Engineer: The target is a BLUF domain-containing protein from Acinetobacter, possibly just one domain of it: MMFQLCYVSTSASSENEILMDLRDILGEARDFNVQHDITGVLYFADKYFFQCLEGDEDAIKILYEKLKNDKRHYELRNFQPKTIQTAHFSKWAMKYVNRSGDVHDYFKSLGLDGFQPYELKDEEIDHFLVKLYELNADQV

The starting design is a 93-residue minibinder: DEAEEELERLFEELLEKGLDEASPEAVIKEMRKIVKKIAKNTGPEEGEEIVKQFSNYLKELFAANGIDEEELEDLINLLQLFIELVAERRRRQ

Folding the sequences together gives this model.
């Protein structure tokens, strides 16, 4: 049994900072996640982050407290945490995904104008995670 | 600009870890030409195709030299983000 926490946030990085900040975020996330057997995905587009973290509940709660104090983003909002049987993103300590037309189309199918993760409902999260997984499964 | 310099630094770091046979300087020079081409006149679709071709070149090169595929993927994704930033700046002008 594994804990799953998904959240959205807004990037605080300027256009001149975002490449450096994103590289730093990914490196730090992977270092922590490898040490604690956490896996996940990070999607970034239109100043918004969406992240899914899967693994040990205590480890993820510690990580999420660190994320709340990270100045490179703000307005964090988590979705309903879940207990899951099988990780979606077990291959990656943190898989980074850039803007994707498939994600844009998914949000349009929900009646939204592109990637608007603050508008996702808890019941829509599982389908979004499947879309993110499918994007990465085809890249291998 | 600062984004271009950061991208070059990331390429240099990656190349220092993994290329025994290929010149890091030649790869950096090619990357600079791609970044300039994209920044100058390239629409989003053409920019994506240029990055895809460069990505394939890098994957073949690094397969021969054993460099970390995850770090390479990050670099390609950051290049794609750079393309989006350039396109956004042009729309605002």
């Amino acid at each position: 049994m594994m804990f799953q926490l998904c959240y959205v946030s807004t990037s605080a990085s300027s256009e001149n900072e975002i490449l450096m900040d994103l590289r730093d975020i990914l490196g730090e996330a992977r270092d922590f996640n490898v040490q604690h057997d956490i896996t996940g995905v990070l999607y970034f587009a239109d100043k918004y982050f969406f992240q899914c973290l899967e693994g040990d509940e205590d480890a993820i709660k510690i990580l999420y407290e660190k994320l709340k104090n990270d100045k490179r983003h703000y307005e964090l909002r988590n979705f309903q945490p879940k207990t899951i049987q099988t990780a979606h993103f077990s291959k990656w300590a943190m898989k980074y995904v850039n803007r994707s037309g498939d994600v844009h189309d998914y949000f349009k199918s929900l009646g939204l104008d592109g990637f608007q993760p603050y508008e996702l409902k808890d019941e829509e999260i599982d389908h979004f995670l499947v879309k993110l997984y499918e994007l990465n499964a085809d890249q291998v | 600009d600062e984004a271009e310099e950061e991208l070059e630094r990331l390429f240099e770091e990656l190349l220092e870890k993994g290329l025994d046979e290929a010149s890091p300087e030649a790869v950096i020079k090619e990357m600079r030409k791609i970044v300039k081409k994209i920044a100058k006149n390239t629409g989003p679709e053409e920019g994506e195709e240029i990055v895809k071709q460069f990505s394939n070149y890098l994957k073949e090169l690094f397969a021969a030299n054993g460099i970390d595929e995850e770090e390479l993927e990050d670099l390609i994704n950051l290049l794609q983000l750079f393309i989006e930033l350039v396109a956004e700046r042009r729309r605002r002008q």

Analyst: All structures and binding effects here are computed predictions rather than experimental measurements.

Engineer: The first variant is Q53N+S55L, in the binder's helix 3, where neither original residue keeps contact with the target. Does it bind better?

Analyst: No, it is predicted to bind worse, with no reliable placement on the target. The contacts don't explain why. The starting design remains our reference.

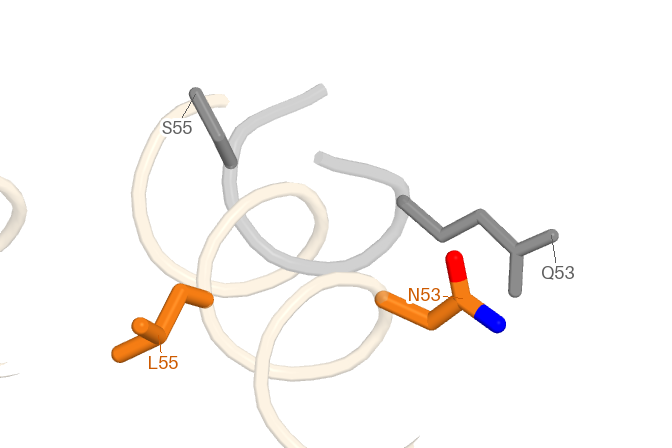
Q53N+S55L, with no target residue near enough to draw; close-ups show old side chains in gray, new ones in orange and target residues in blue. Each close-up shows one of several predicted models, with close polar atoms joined by dashes; only those that persist from model to model count as bonds in the text.

Engineer: In helix 4, N77 rests against the target's Y96 and N98, with a backbone hydrogen bond to N98, and R92 forms a salt bridge with target E15. Does N77R+R92K lose affinity?

Analyst: No, predicted affinity is about preserved, and the reference stays. R77 adds hydrogen bonds to the target's Y96 backbone, N136 and Q139, but approaches the similarly charged K95, while K92 lets go of E15. Gains and losses may cancel.

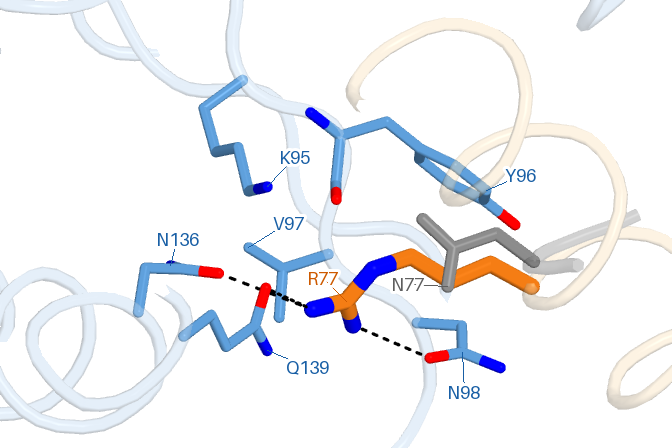
N77R with target K95, Y96, V97, N98, N136 and Q139.

Engineer: In helix 1, E6 touches target M20, and R9 sits near another positive charge, target R23. Is binding better after E6S+R9E, or not?

Analyst: Not. It's predicted to be worse, and the binding position becomes uncertain. Any benefit from reversing the charge near R23 may be outweighed by shortening the side chain against M20.

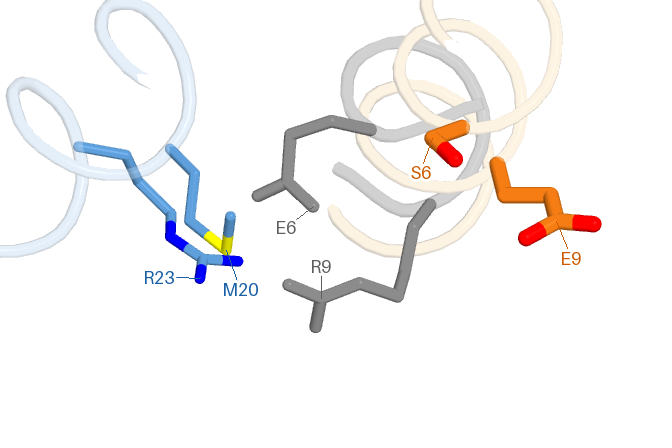
E6S+R9E laid onto the reference pose, with target M20 and R23.

Engineer: L10 in helix 1 lies against target R23, and R89 in helix 4 pairs with target E15. Does the binder do better with L10F+R89L?

Analyst: No, worse in the model, with no dependable pose. Phenylalanine may crowd its site, and leucine cannot form a salt bridge, but the effects can't be separated.

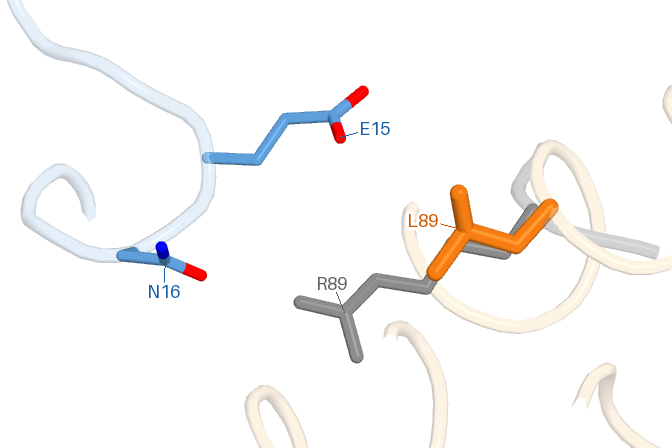
R89L with target E15 and N16.

Engineer: In helix 4, L81 nestles against the target's L19 and F44, while L85 grazes its E15 and I18. Does L81I+L85Y lose affinity?

Analyst: Yes, the predicted loss is large, and no clear complex emerges. This hydrophobic patch may be particular about shape: isoleucine branches closer to the backbone than leucine, and tyrosine is much bulkier.

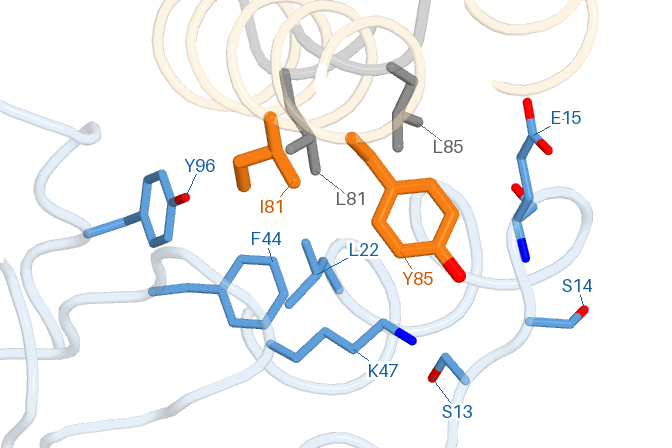
L81I+L85Y with target residues including E15, L22, F44 and Y96.

Engineer: E6M+N77M puts methionine in place of the glutamate by target M20 and the asparagine by target Y96 and N98. Is binding better, or not?

Analyst: Not. Computed binding is worse, and the placement is unreliable. The target's strand around N98 may prefer a polar neighbor, though either replacement could be responsible.

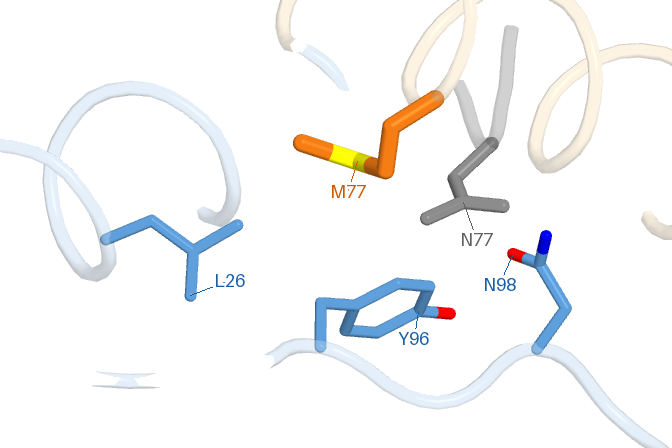
N77M with target L26, Y96 and N98.

Engineer: E69K+R89V changes both ends of helix 4. E69 has no lasting target contact, and R89 has its salt bridge to target E15. Does this bind better?

Analyst: Yes, far better by prediction, so it becomes the reference. K69 stays off the target and V89 only brushes E15, but the binder shifts and helix 3 engages: E49 meets target N16, I50 meets E15, and Q53 hydrogen-bonds to N16's backbone. The smaller valine may allow this seating, or the charge reversal may favor it. Neither is tested alone.

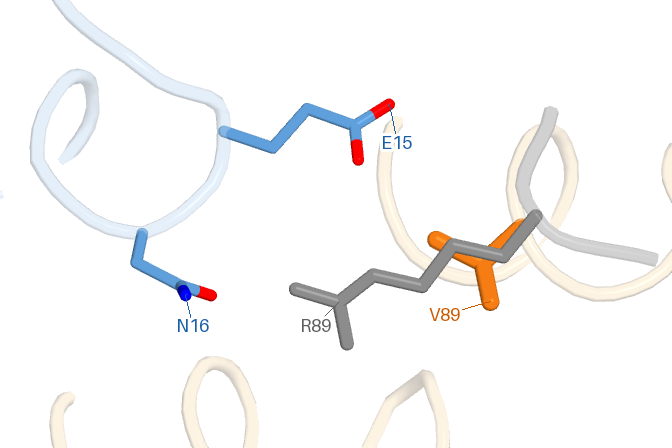
R89V with target E15 and N16.

Engineer: In this new reference, L72 and E73 of helix 4 have no steady hold on the target. Does L72H+E73N lose affinity?

Analyst: Yes, a great deal in the prediction, leaving no trustworthy pose. Target contacts offer no explanation. Perhaps the binder's own fold suffers, since both new residues favor helices less.

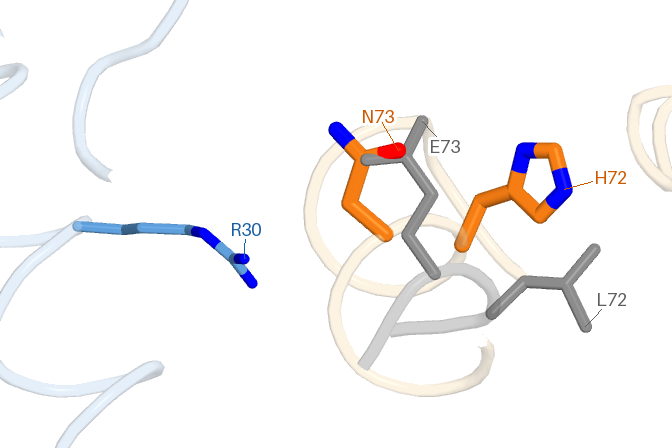
L72H+E73N laid onto the reference pose, with target R30.

Engineer: E49 lies against target N16, and L85 now sits against target I18 and L19. Is binding better after E49M+L85A, or not?

Analyst: Not. It's predicted to be far worse, with no settled binding position. Alanine probably leaves a gap in the hydrophobic contact, though the change at 49 may matter too.

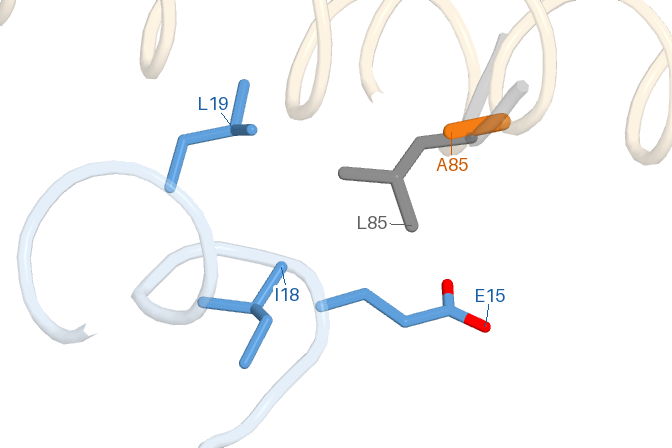
L85A with target E15, I18 and L19.

Engineer: D74Y+L85F places aromatic rings on helix 4. D74 touches target L26 and forms a salt bridge with R30, while L85 covers target I18 and L19. Does it bind better?

Analyst: No, modelled binding is far worse, and the pose is in doubt. The salt bridge becomes impossible, and either ring could be too large for its space.

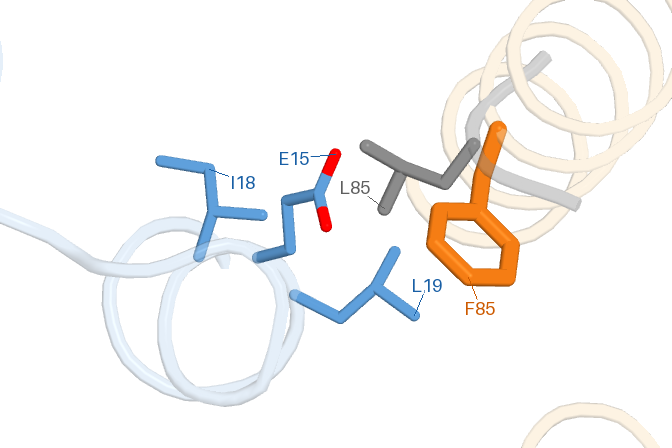
L85F laid onto the reference pose, with target E15, I18 and L19.

Engineer: E49N+L85F combines that same replacement beside target I18 and L19 with a shorter residue by target N16. Does it lose affinity?

Analyst: Yes, the computed loss is large, again without a convincing complex. Phenylalanine fares badly with both partners, which suggests position 85 needs leucine's shape as well as its hydrophobicity.

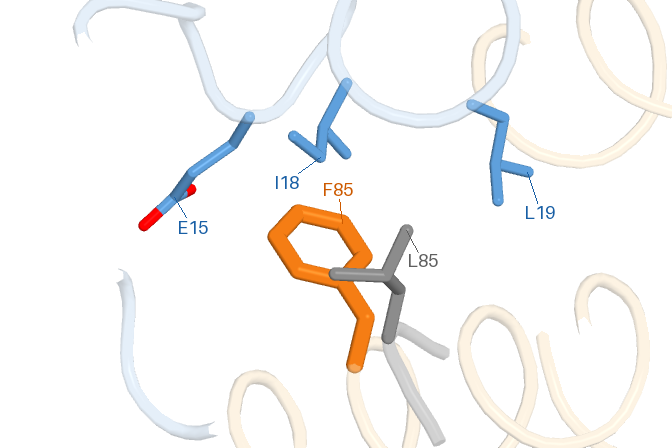
L85F with target E15, I18 and L19.

Engineer: In helix 3, E49 contacts target N16, and Y57 leans on target M20 and R23. Is binding better after E49T+Y57D, or not?

Analyst: Not. It's expected to be worse. Neither new residue holds the target, and the binder shifts, losing the contacts of I50 with target E15, Q53 with N16, and L78 with R23. The shorter side chains seem unable to keep helix 3 seated, even though aspartate could attract R23.

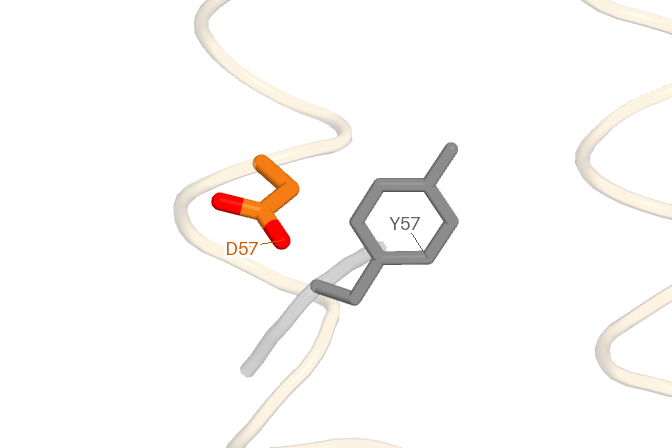
Y57D with the old binder laid onto the new pose, and no target residue near enough to draw.

Engineer: Y57F+E70Q removes the hydroxyl from the ring by target M20 and R23, and the charge from a helix 4 residue touching target R30. Does it bind better?

Analyst: No, predicted binding is worse. F57 keeps R23 but loses M20, while Q70 still touches R30. Reduced coverage of M20 or weaker attraction to the arginine could account for it.

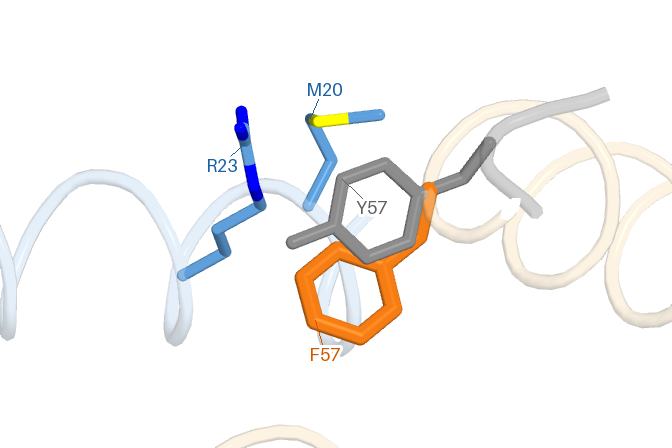
Y57F with target M20 and R23.

Engineer: L15 in helix 1 makes no steady target contact, while Q53 hydrogen-bonds to the backbone of target N16. Does L15V+Q53M lose affinity?

Analyst: Yes, the model predicts a large loss and cannot place the binder reliably. Methionine lacks the amide for that bond, and valine might also disturb the binder's fold.

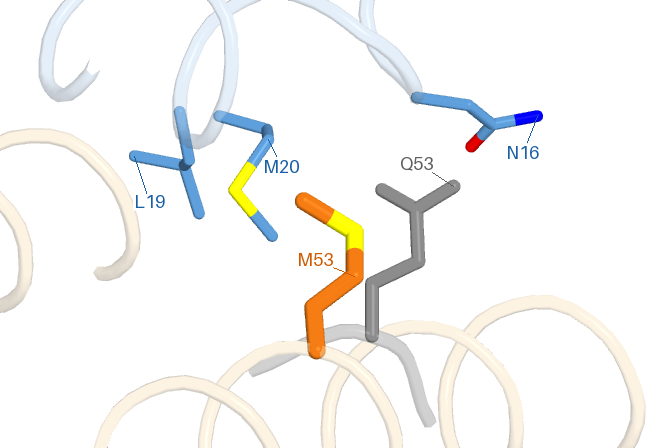
Q53M with target N16, L19 and M20.

Engineer: L85P+R92Q replaces the leucine against target I18 and L19 and the arginine paired with target E15. Is binding better, or not?

Analyst: Not. It's far worse by prediction, with no credible pose. Proline is the likelier cause, since it lacks the backbone NH that a helix needs and could kink helix 4.

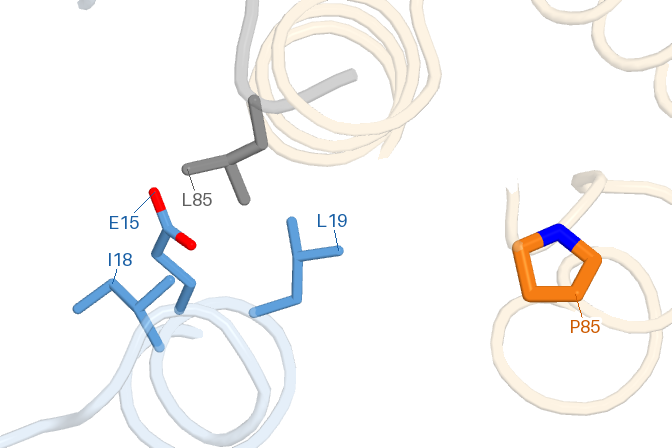
L85P laid onto the reference pose, with target E15, I18 and L19.

Engineer: In helix 4, L79 has no regular target contact, and V89 just skims target E15. Does the binder do better with L79A+V89N?

Analyst: No, computed binding is far worse, and its position is unresolved. Such sparse contacts don't explain that. L79 may support the binder's core, or asparagine may suit the helix poorly.

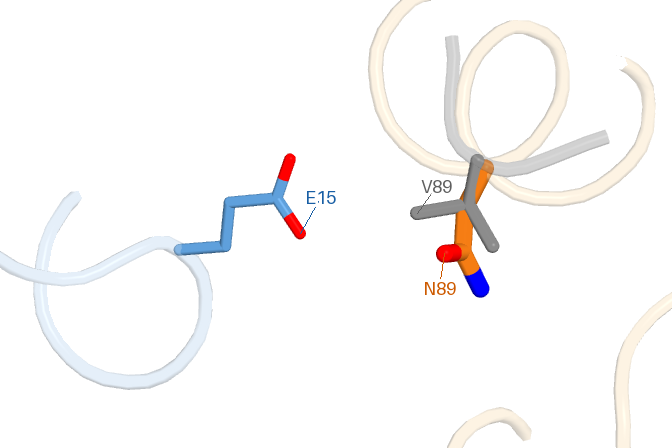
V89N with target E15.

Engineer: E49A+L81Q changes the contact with target N16 and the leucine against target L19 and F44. Does it lose affinity?

Analyst: Yes, predicted affinity falls sharply, with no dependable complex. Burying a polar amide against those hydrophobic residues is probably costly, though E49A may contribute.

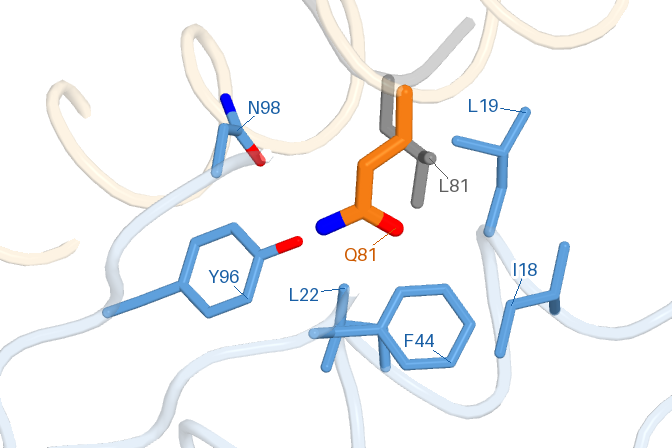
L81Q laid onto the reference pose, with target residues including L19, L22 and F44.

Engineer: F54 in helix 3 touches target L19, and R92 bridges to target E15. Is binding better after F54H+R92Q, or not?

Analyst: Not better; it's predicted to be about unchanged, so the reference stays. H54 leaves the target and Q92 hardly reaches E15. The binder shifts, giving up the contacts of E49, I50 and Q53, while helix 1 comes in with L10 against target N16, and F11 and L14 against L19. That seems to compensate. Tolerating R92Q here also points toward proline as the earlier problem.

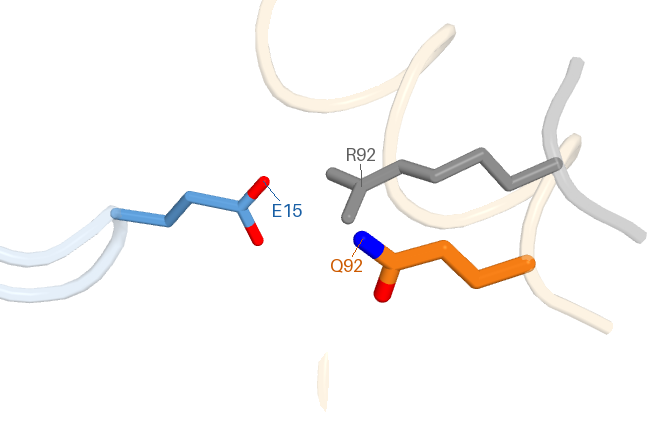
R92Q with target E15.

Engineer: D74 touches target L26 and pairs with R30, while N77 rests on target Y96 and has a backbone hydrogen bond with N98. Does D74S+N77Q bind better?

Analyst: Yes, predicted binding is better, and this becomes the reference. S74 hydrogen-bonds to R30, and Q77 lies along target Y96, V97 and N98, bonding to N98's backbone. Binder E70 gains contacts with target W92 and A93, although L78 loses R23 and Q80 loses N98. A smaller residue at 74 and a longer one at 77 may fit helix 4 more snugly, but the credit can't be divided.

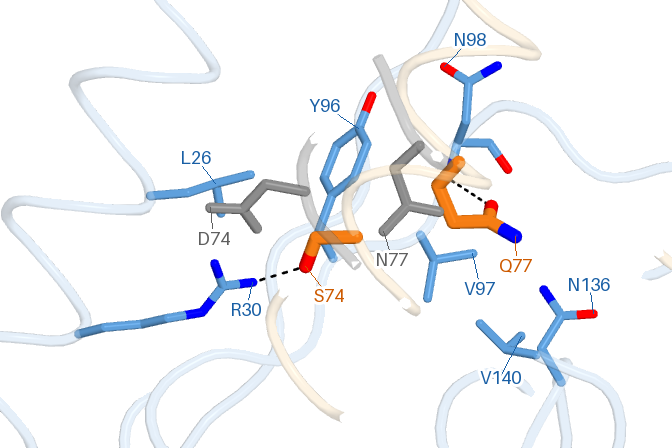
D74S+N77Q with target residues including L26, R30, Y96, V97 and N98.

Engineer: Which design is best overall?

Analyst: The one carrying E69K+D74S+N77Q+R89V. It is predicted to bind far better than the start, with a confidently modelled interface: DEAEEELERLFEELLEKGLDEASPEAVIKEMRKIVKKIAKNTGPEEGEEIVKQFSNYLKELFAANGIDKEELESLIQLLQLFIELVAEVRRRQ

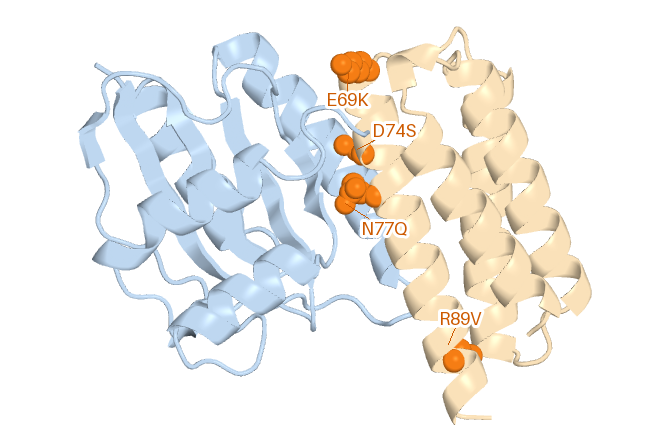
The final complex, with the target pale blue, the binder pale orange and side chains that differ from the start as orange spheres.

Engineer: So what does this target want from a binder?

Analyst: The predictions favor a hydrophobic center, with binder L78, L81, F82 and L85 covering target L19 and nearby I18, L22, F44 and Y96. Leucine looks best at 81 and 85, where every variant with a replacement does far worse, though always alongside another change.

Around that center, they favor polar partners: binder E70 and a small S74 at target R30, an uncharged Q77 along Y96 to N98, and E84 at R99. Near target E15, they favor compact V89, carried together with K69, while the salt bridge from binder R92 appears dispensable. On helix 3, they favor E49, I50 and Q53 by target E15 and N16, F54 against L19, and tyrosine at 57 over M20 and R23.

They argue against rings, alanine or proline at 85, isoleucine or a polar residue at 81, and shortening 49 and 57 together. They also suggest care with binder leucines away from the target, such as L15, L72 and L79, which may hold the binding helices in place.